Minibinder variants against a cyanobacterial chromosome segregation ATPase

The site on this chromosome segregation ATPase from Cyanobacteriota posed a problem of mixed chemistry. Aliphatic and aromatic side chains lay among charged and polar groups across strands, loops and helices, and a 65-residue minibinder had to cover the former with its two helices without stranding the latter. All structures and binding effects described here were computed, and none was measured.

Target sequence: MLYLAQVQKKEISGEISLQLLACQNSDETWAMLFQETVLTLPPDFTQNVLNEGMLVLTDISENSQVLHIQTATNWVLELVQKYLTTGFTPDFLQQEADKAEGWRQSLTLQSQELSRRLIEVEARREQIQNLEAKLQQEKQLLESSIAQLTTPPATPPI

Starting binder sequence: STPLEPRLLRAAVLKLLAYITARKRYDNMEGESPEEQIRIKQDFVDGRRDLMLAIKAYIEELARS

In silico complex, binder last:
Amino acid sequence: MLYLAQVQKKEISGEISLQLLACQNSDETWAMLFQETVLTLPPDFTQNVLNEGMLVLTDISENSQVLHIQTATNWVLELVQKYLTTGFTPDFLQQEADKAEGWRQSLTLQSQELSRRLIEVEARREQIQNLEAKLQQEKQLLESSIAQLTTPPATPPI
Amino acid sequence: STPLEPRLLRAAVLKLLAYITARKRYDNMEGESPEEQIRIKQDFVDGRRDLMLAIKAYIEELARS
């Protein structure tokens, strides 16, 4: 499975480990790893190119064995190119954040309206259930009336 | 190239991954309930806002050098 990780280099031993930050799912979405999962690199990996704080992509087997490591730089550039456009000034980015906040507020209002409509639907469902019960009662009364009309008269009591 | 503040770069990359995930769910939300579609839209908008702010913070840190 593909992970985004950050290199940790222990000062005393020089041992290199990877803090796993995110894992790619089969649909190419990403799951953030909130627990600090750390994987120590075997000595047979090329550790002379890995520095403290470096971001890497790593392919890790189900056995927790590191299969491949590469720097994340080109991958991040490819993601930016695929999903983002140029022109990232602080003013542009603030304007886009403000637009997103406005959209977020609109979605909050839509969520509140949906909640209100669900309450109305439930109230109407209860009304329909009450009407169905009443109609069933009326049906049973009608069926009893029809049965009385088709039943021969009983002998009159005196 | 210019030295990068590792914490701000890490934050921006994580926000980019969250945005990509939210955008993919947003693009593929057809068939989800209306309640779920609103939640997916909120996650997408939140992801976009957070990404823009994380990139802004990173660029501003570079300008302080």

Each variant was made from the working design, meaning the best so far, and compared with it. Edits are to binder residues and were carried forward only where stated.

1. I20V+D46E changed Ile20, which lay against target Leu79 and Tyr83, and Asp46, which formed a salt bridge with target Arg104. Assessed against the target, the variant showed essentially no change in predicted affinity. Val20 kept only Tyr83, and Glu46 had no steady partner, suggesting that the lost contacts were dispensable here.

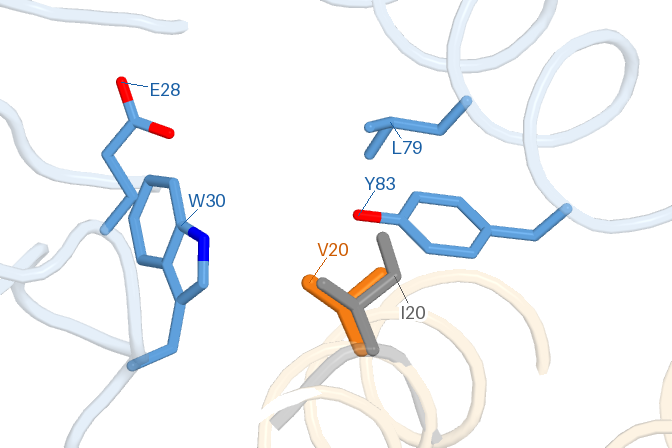
I20V beside target Glu28, Trp30, Leu79 and Tyr83, with the old side chain gray, the new one orange and target residues blue. Throughout, dashed lines are the polar contacts of just the one model drawn; the discussion ignores those that don't recur across predictions.

2. V13F+I20V altered Val13, which touched target Leu55 and Val76, and Ile20, next to target Leu79 and Tyr83. This variant was predicted to bind far worse. No reliable bound arrangement emerged, so contacts could not be read. Since I20V had been tolerated in variant 1, the bulky Phe13 was the likelier cause.

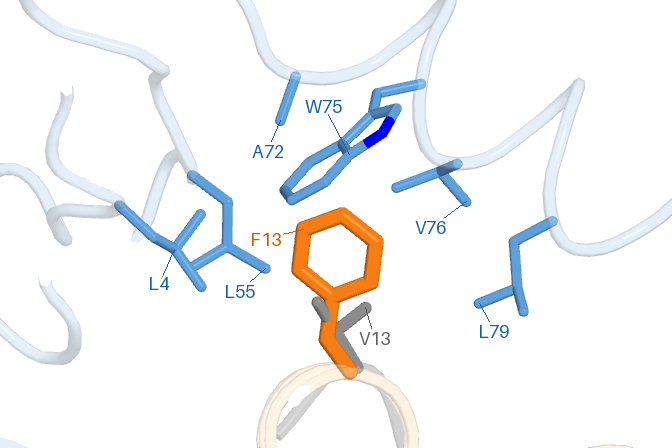
V13F among target Leu4, Leu55, Trp75 and Val76.

3. R49I replaced an arginine that touched target Ala97 and paired with target Glu101. For binding, the computed result was parity with the working design. Ile49 met target Ala100 instead, so a nonpolar contact may have offset the missing salt bridge.

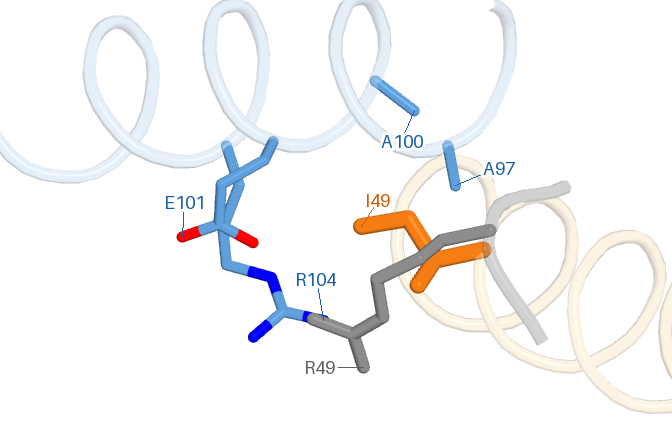
R49I near target Ala97, Ala100, Glu101 and Arg104.

4. R25Y+Q42F changed Arg25, which had no consistent target contact, and Gln42, which rested on target Leu107. The variant showed a gain in predicted affinity and became the working design. Tyr25 reached target Thr29, while Phe42 spread over target Arg104, Leu107, Thr108 and Ser111. Both rings plausibly buried more surface, though their contributions could not be separated here.

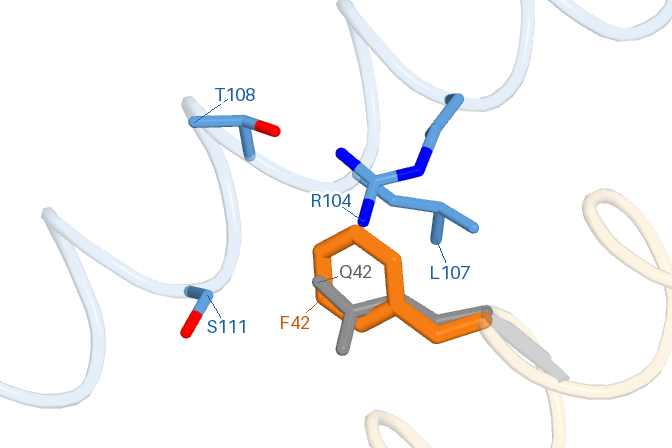
Q42F with target Arg104, Leu107, Thr108 and Ser111.

5. L9V+Y25Q edited Leu9, in contact with target Leu55, and Tyr25, in contact with target Thr29. The pair was expected to bind worse. Val9 only grazed Leu55, and Gln25 found no lasting partner. Reduced packing at either position could have accounted for the loss.

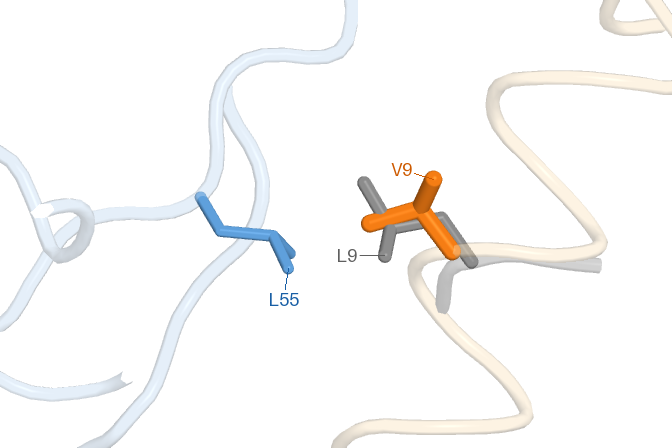
L9V beside target Leu55.

6. P6Q replaced a proline early in the binder's first helix that made no steady contact with the target. The modelled result for binding was a large gain over the working design, and the edit was kept. Binder Gln6 hydrogen-bonded to the backbone of target Glu52 and lay against target Gly53. The amide probably anchored this end of the helix, using a hydrogen-bond donor that proline lacks.

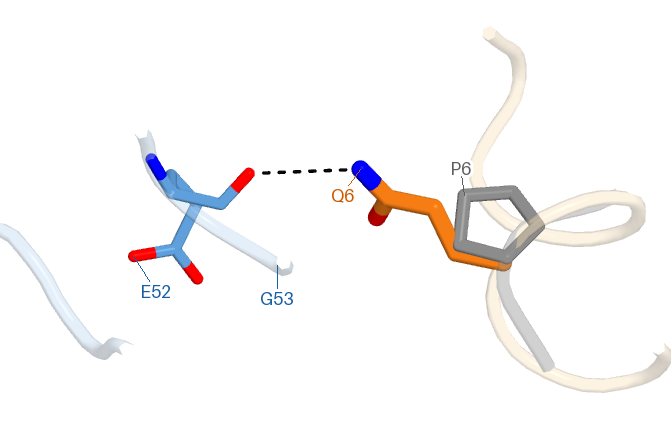
P6Q near target Glu52 and Gly53.

7. F42S removed the ring that covered target Arg104 and Leu107. Against the target, the variant showed a loss in predicted affinity. Ser42 scarcely reached either residue, which suggested that the ring had been useful for covering the leucine and the aliphatic stem of the arginine.

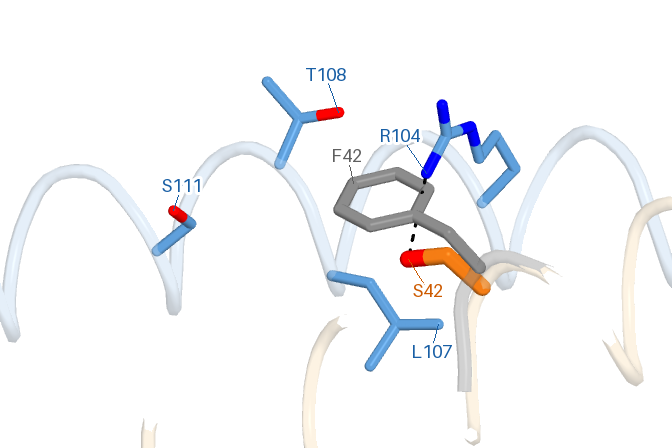
F42S with target Arg104, Leu107, Thr108 and Ser111.

8. R10L replaced an arginine that hydrogen-bonded to target Gln6 and leaned on target Leu21. This variant was predicted to bind far worse. Leu10 retained the Leu21 contact but could not make the hydrogen bond, and the binder's own Gln6 lost touch with target Gly53. Nonpolar contact alone was apparently insufficient on these strands.

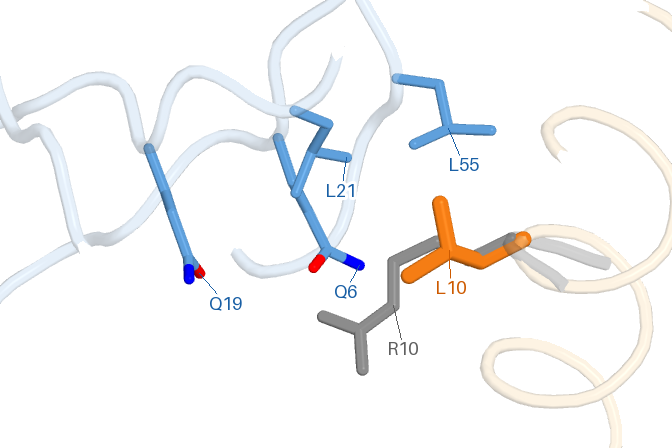
R10L among target Gln6, Gln19, Leu21 and Leu55.

9. L16I+Y25T changed Leu16, which touched target Leu79, and Tyr25, which touched target Thr29. Computed binding showed a loss relative to the working design. Ile16 added target Val80, but Thr25 held no target contact, and binder Tyr26 and Phe44 parted from target Trp103. The missing tyrosine or the poorer helix propensity of beta-branched residues may have been responsible.

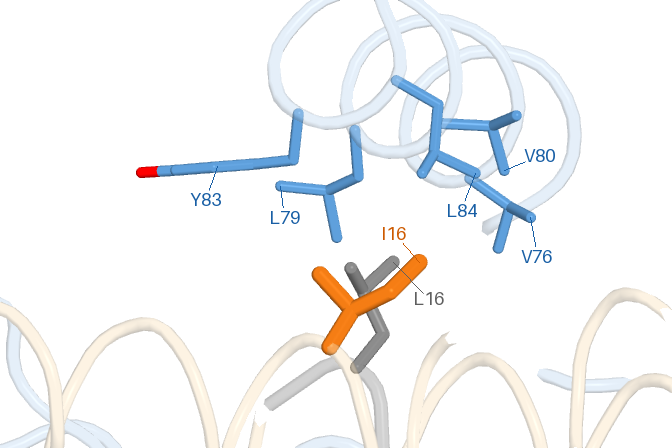
L16I near target Val76, Leu79, Val80 and Leu84.

10. L17Y+M52F altered Leu17, nestled among target Leu4, Trp30 and Trp75, and Met52, which lay along target Leu93, Glu96 and Ala97. The variant showed a large loss in predicted affinity. Tyr17 added target Met32, Phe52 traded Ala97 for target Leu84, and binder Lys24 lost its hydrogen bond to the backbone of target Asp27. Either ring might have displaced its helix.

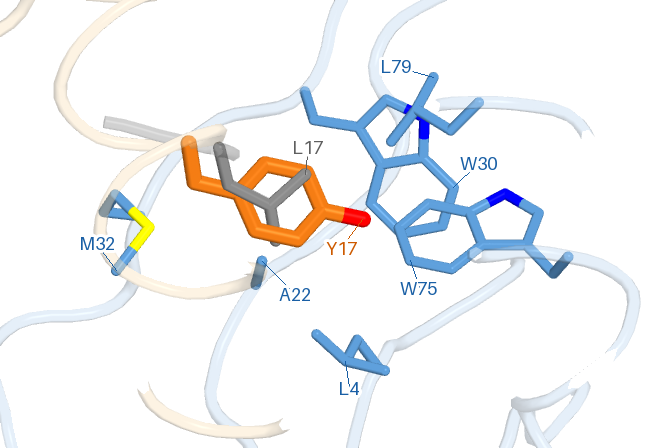
L17Y among target Leu4, Trp30, Met32 and Trp75.

11. V13F+I38E changed Val13, seated against target Leu4, Leu55 and Val76, and Ile38, which met target Gln110 and Ser111. The pair was expected to bind far worse. Phe13 additionally reached target Ala72 and Glu38 hydrogen-bonded to Ser111, but binder Pro34 and Glu35 left target Leu114. Together with variant 2, this pointed to crowding at position 13, although Glu38 may have contributed.

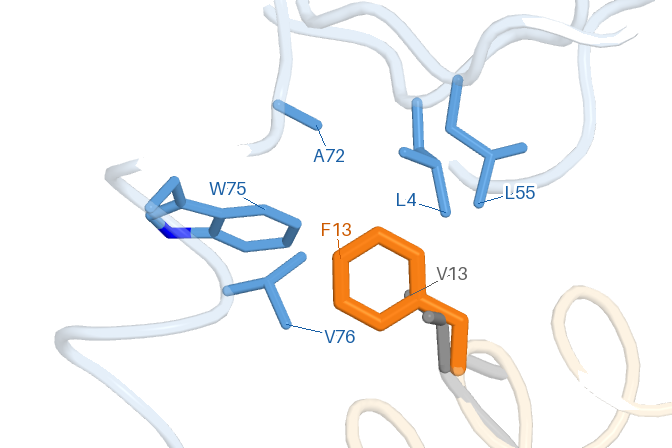
V13F with target Leu4, Leu55, Ala72 and Val76.

12. E35F replaced a glutamate lying against target Leu114 and Leu118. For binding, the predicted result was a loss relative to the working design. Phe35 touched the same leucines, while the distant binder Ile55 lost target Phe88. The local contacts did not explain the result.

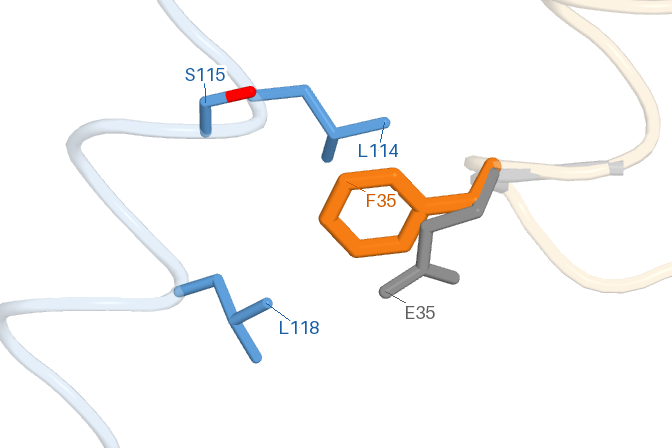
E35F beside target Leu114, Ser115 and Leu118.

13. T21S+R49E edited Thr21, which touched target Thr29 and hydrogen-bonded to the backbone of target Trp30, and Arg49, which met target Ala97 and paired with Glu101 near Arg104. The variant showed a large loss in computed affinity. Ser21 lost the hydrogen bond and only brushed Thr29, while Glu49 paired with Arg104 but sat close to the like-charged Glu101. A weaker anchor, charge repulsion or both could have been at work.

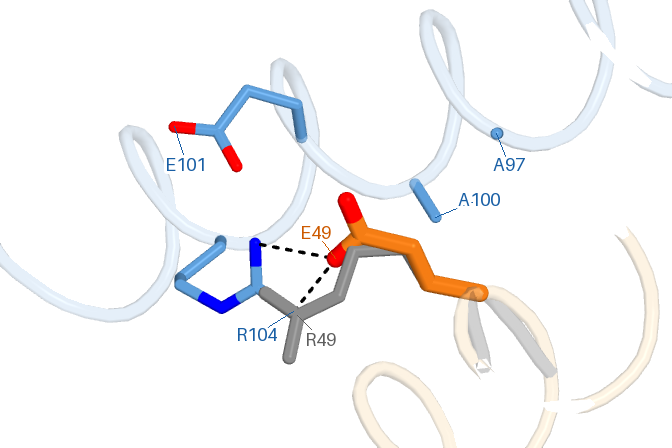
R49E near target Ala97, Ala100, Glu101 and Arg104.

14. L17F replaced the leucine set among target Leu4, Trp30 and Trp75. This variant was predicted to bind far worse. Phe17 added target Ala22 and Met32, but binder Gln6, Arg10 and Val13 lost contact with target Gly53, Leu21 and Leu55, respectively. The ring seemed to fit only by unseating other parts of the first helix.

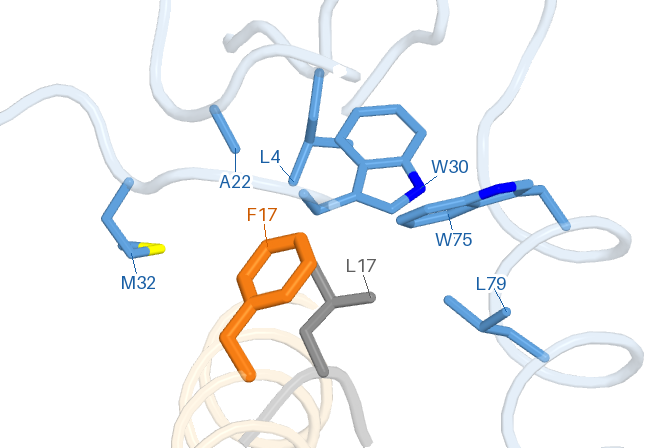
L17F among target Leu4, Ala22, Trp30, Met32 and Trp75.

15. K41R exchanged a lysine that rested on target Leu107. Modelled binding was on a par with the working design. Arg41 kept that contact, presumably because both residues offer a similar aliphatic stem and the same charge.

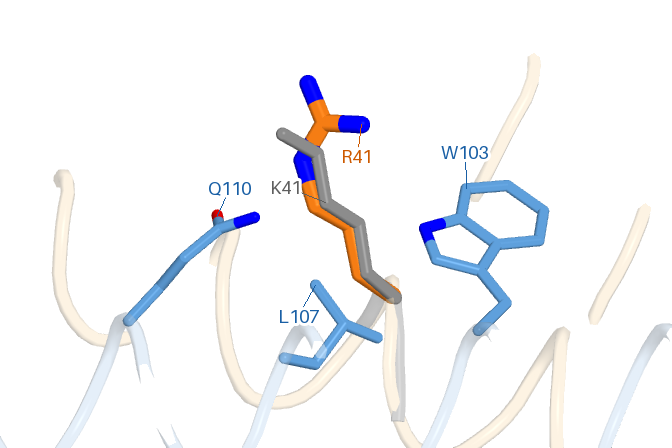
K41R with target Trp103, Leu107 and Gln110.

16. L17W+E60V changed Leu17, in contact with target Leu4, Trp30 and Trp75, and Glu60, which touched target Pro90. The variant showed a large loss in predicted affinity. Trp17 gained target Ala22 and Met32 but gave up Trp75, whereas Val60 stayed on Pro90. Contacts also fell away at binder Val13, Ile20 and Thr21, making the tryptophan the likelier cause.

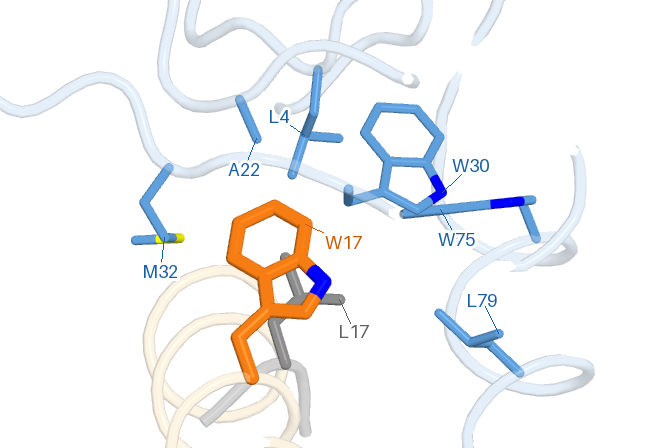
L17W near target Leu4, Ala22, Trp30, Met32 and Trp75.

17. L17W alone replaced the same leucine between target Leu4, Trp30 and Trp75. It was expected to bind far worse, so the loss did not require E60V. Trp17 again exchanged Trp75 for target Ala22 and Met32, while binder Val13 lost target Leu4 and Leu55. Every aromatic residue tried here appeared too bulky for the pocket.

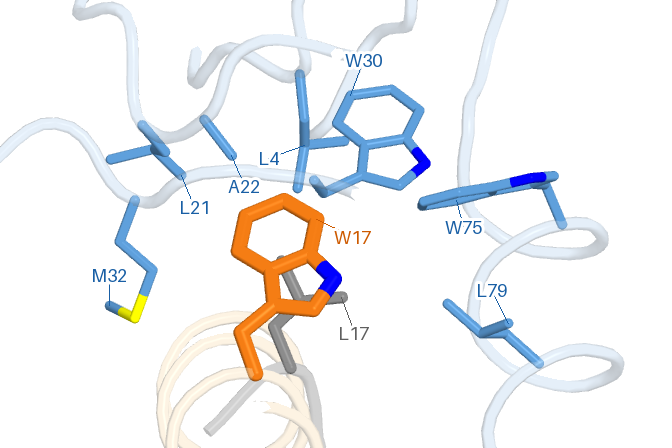
L17W with target Leu4, Leu21, Trp30, Trp75 and Leu79.

18. D27R+R48Y altered binder Asp27, which had no regular target partner, and Arg48, which formed a salt bridge with target Glu96. The predicted result for binding was a gain over the working design, and both edits were kept. Tyr48 hydrogen-bonded to Glu96 and lay against it and target Trp103. Arg27 made no steady contact, but binder Lys24 gained a salt bridge with target Glu28. Tyrosine's mix of ring and hydroxyl offered the more direct explanation, though Arg27 may have helped indirectly.

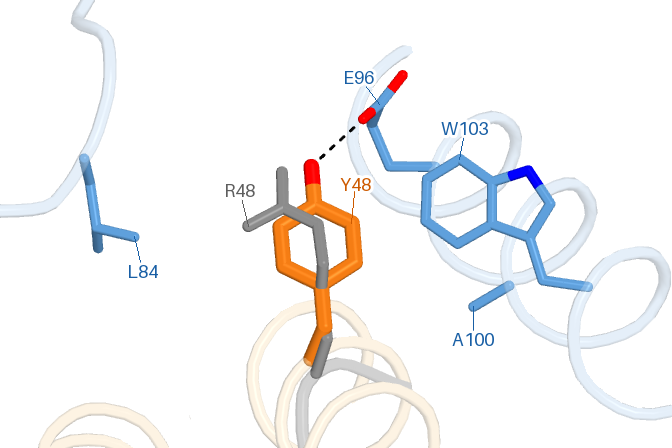
R48Y among target Leu84, Glu96, Ala100 and Trp103.

19. I20F replaced an isoleucine touching target Glu28, Leu79 and Tyr83. Against the target, the variant showed a large loss in predicted affinity. Phe20 kept Leu79 and Tyr83, but the salt bridge from binder Lys24 to Glu28 disappeared, and binder Tyr25 and Leu51 lost target Thr29 and Leu84, respectively. As valine had been tolerated, the position seemed to accept trimming more readily than enlargement.

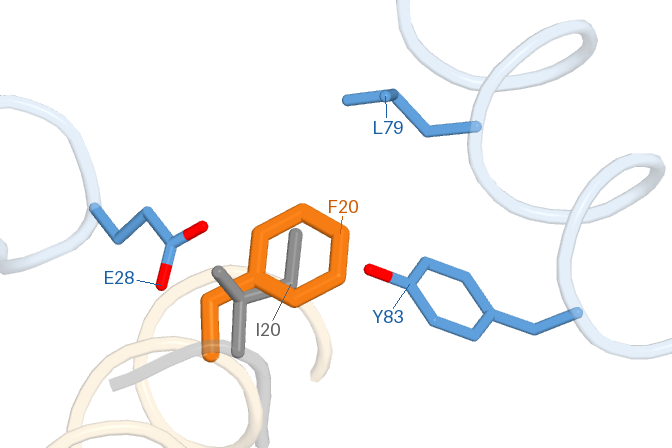
I20F beside target Glu28, Leu79 and Tyr83.

The best design overall was variant 18, which carried P6Q+R25Y+D27R+Q42F+R48Y. It was predicted to bind far better than the start, with a confidently modelled interface.

Final binder sequence: STPLEQRLLRAAVLKLLAYITARKYYRNMEGESPEEQIRIKFDFVDGYRDLMLAIKAYIEELARS

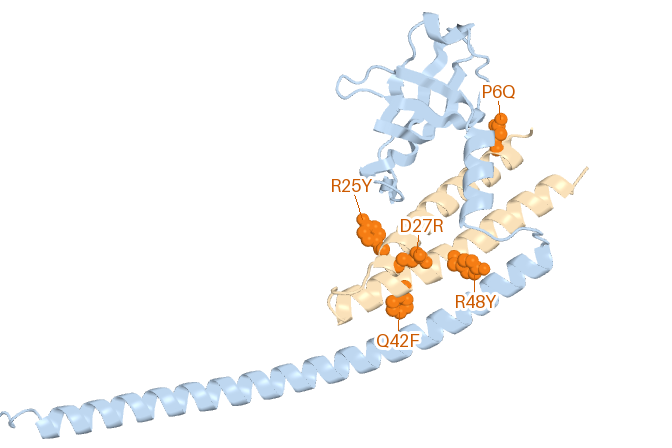
The whole final complex, with the target pale blue, the binder pale orange and side chains that differ from the start as orange spheres.

On the binder's first helix, the predictions favored modest aliphatic side chains at Val13, Leu17 and Ile20, facing the target's nonpolar patch of Leu4, Trp30, Leu55, Trp75, Val76 and Leu79. They also favored hydrogen-bonding side chains nearby: binder Gln6 for the backbone of target Glu52, and binder Arg10 for target Gln6. Support for binder Leu9, Leu16, Thr21 and Tyr25 came only from paired edits.

On the second helix, they favored rings lying along the target's helical surface: Phe42 over target Arg104 and Leu107, and Tyr48, tested only alongside Arg27, against target Glu96 and Trp103. Binder positions 41, 46 and 49 tolerated arginine, glutamate and isoleucine, respectively.

The predictions argued against aromatics at binder positions 17, 20 and probably 13, leucine at 10, serine at 42 and phenylalanine at 35, and left glutamate at 49 suspect. Extra contacts from a larger side chain in the nonpolar patch did not improve predicted binding when they cost the rest of the helix its fit.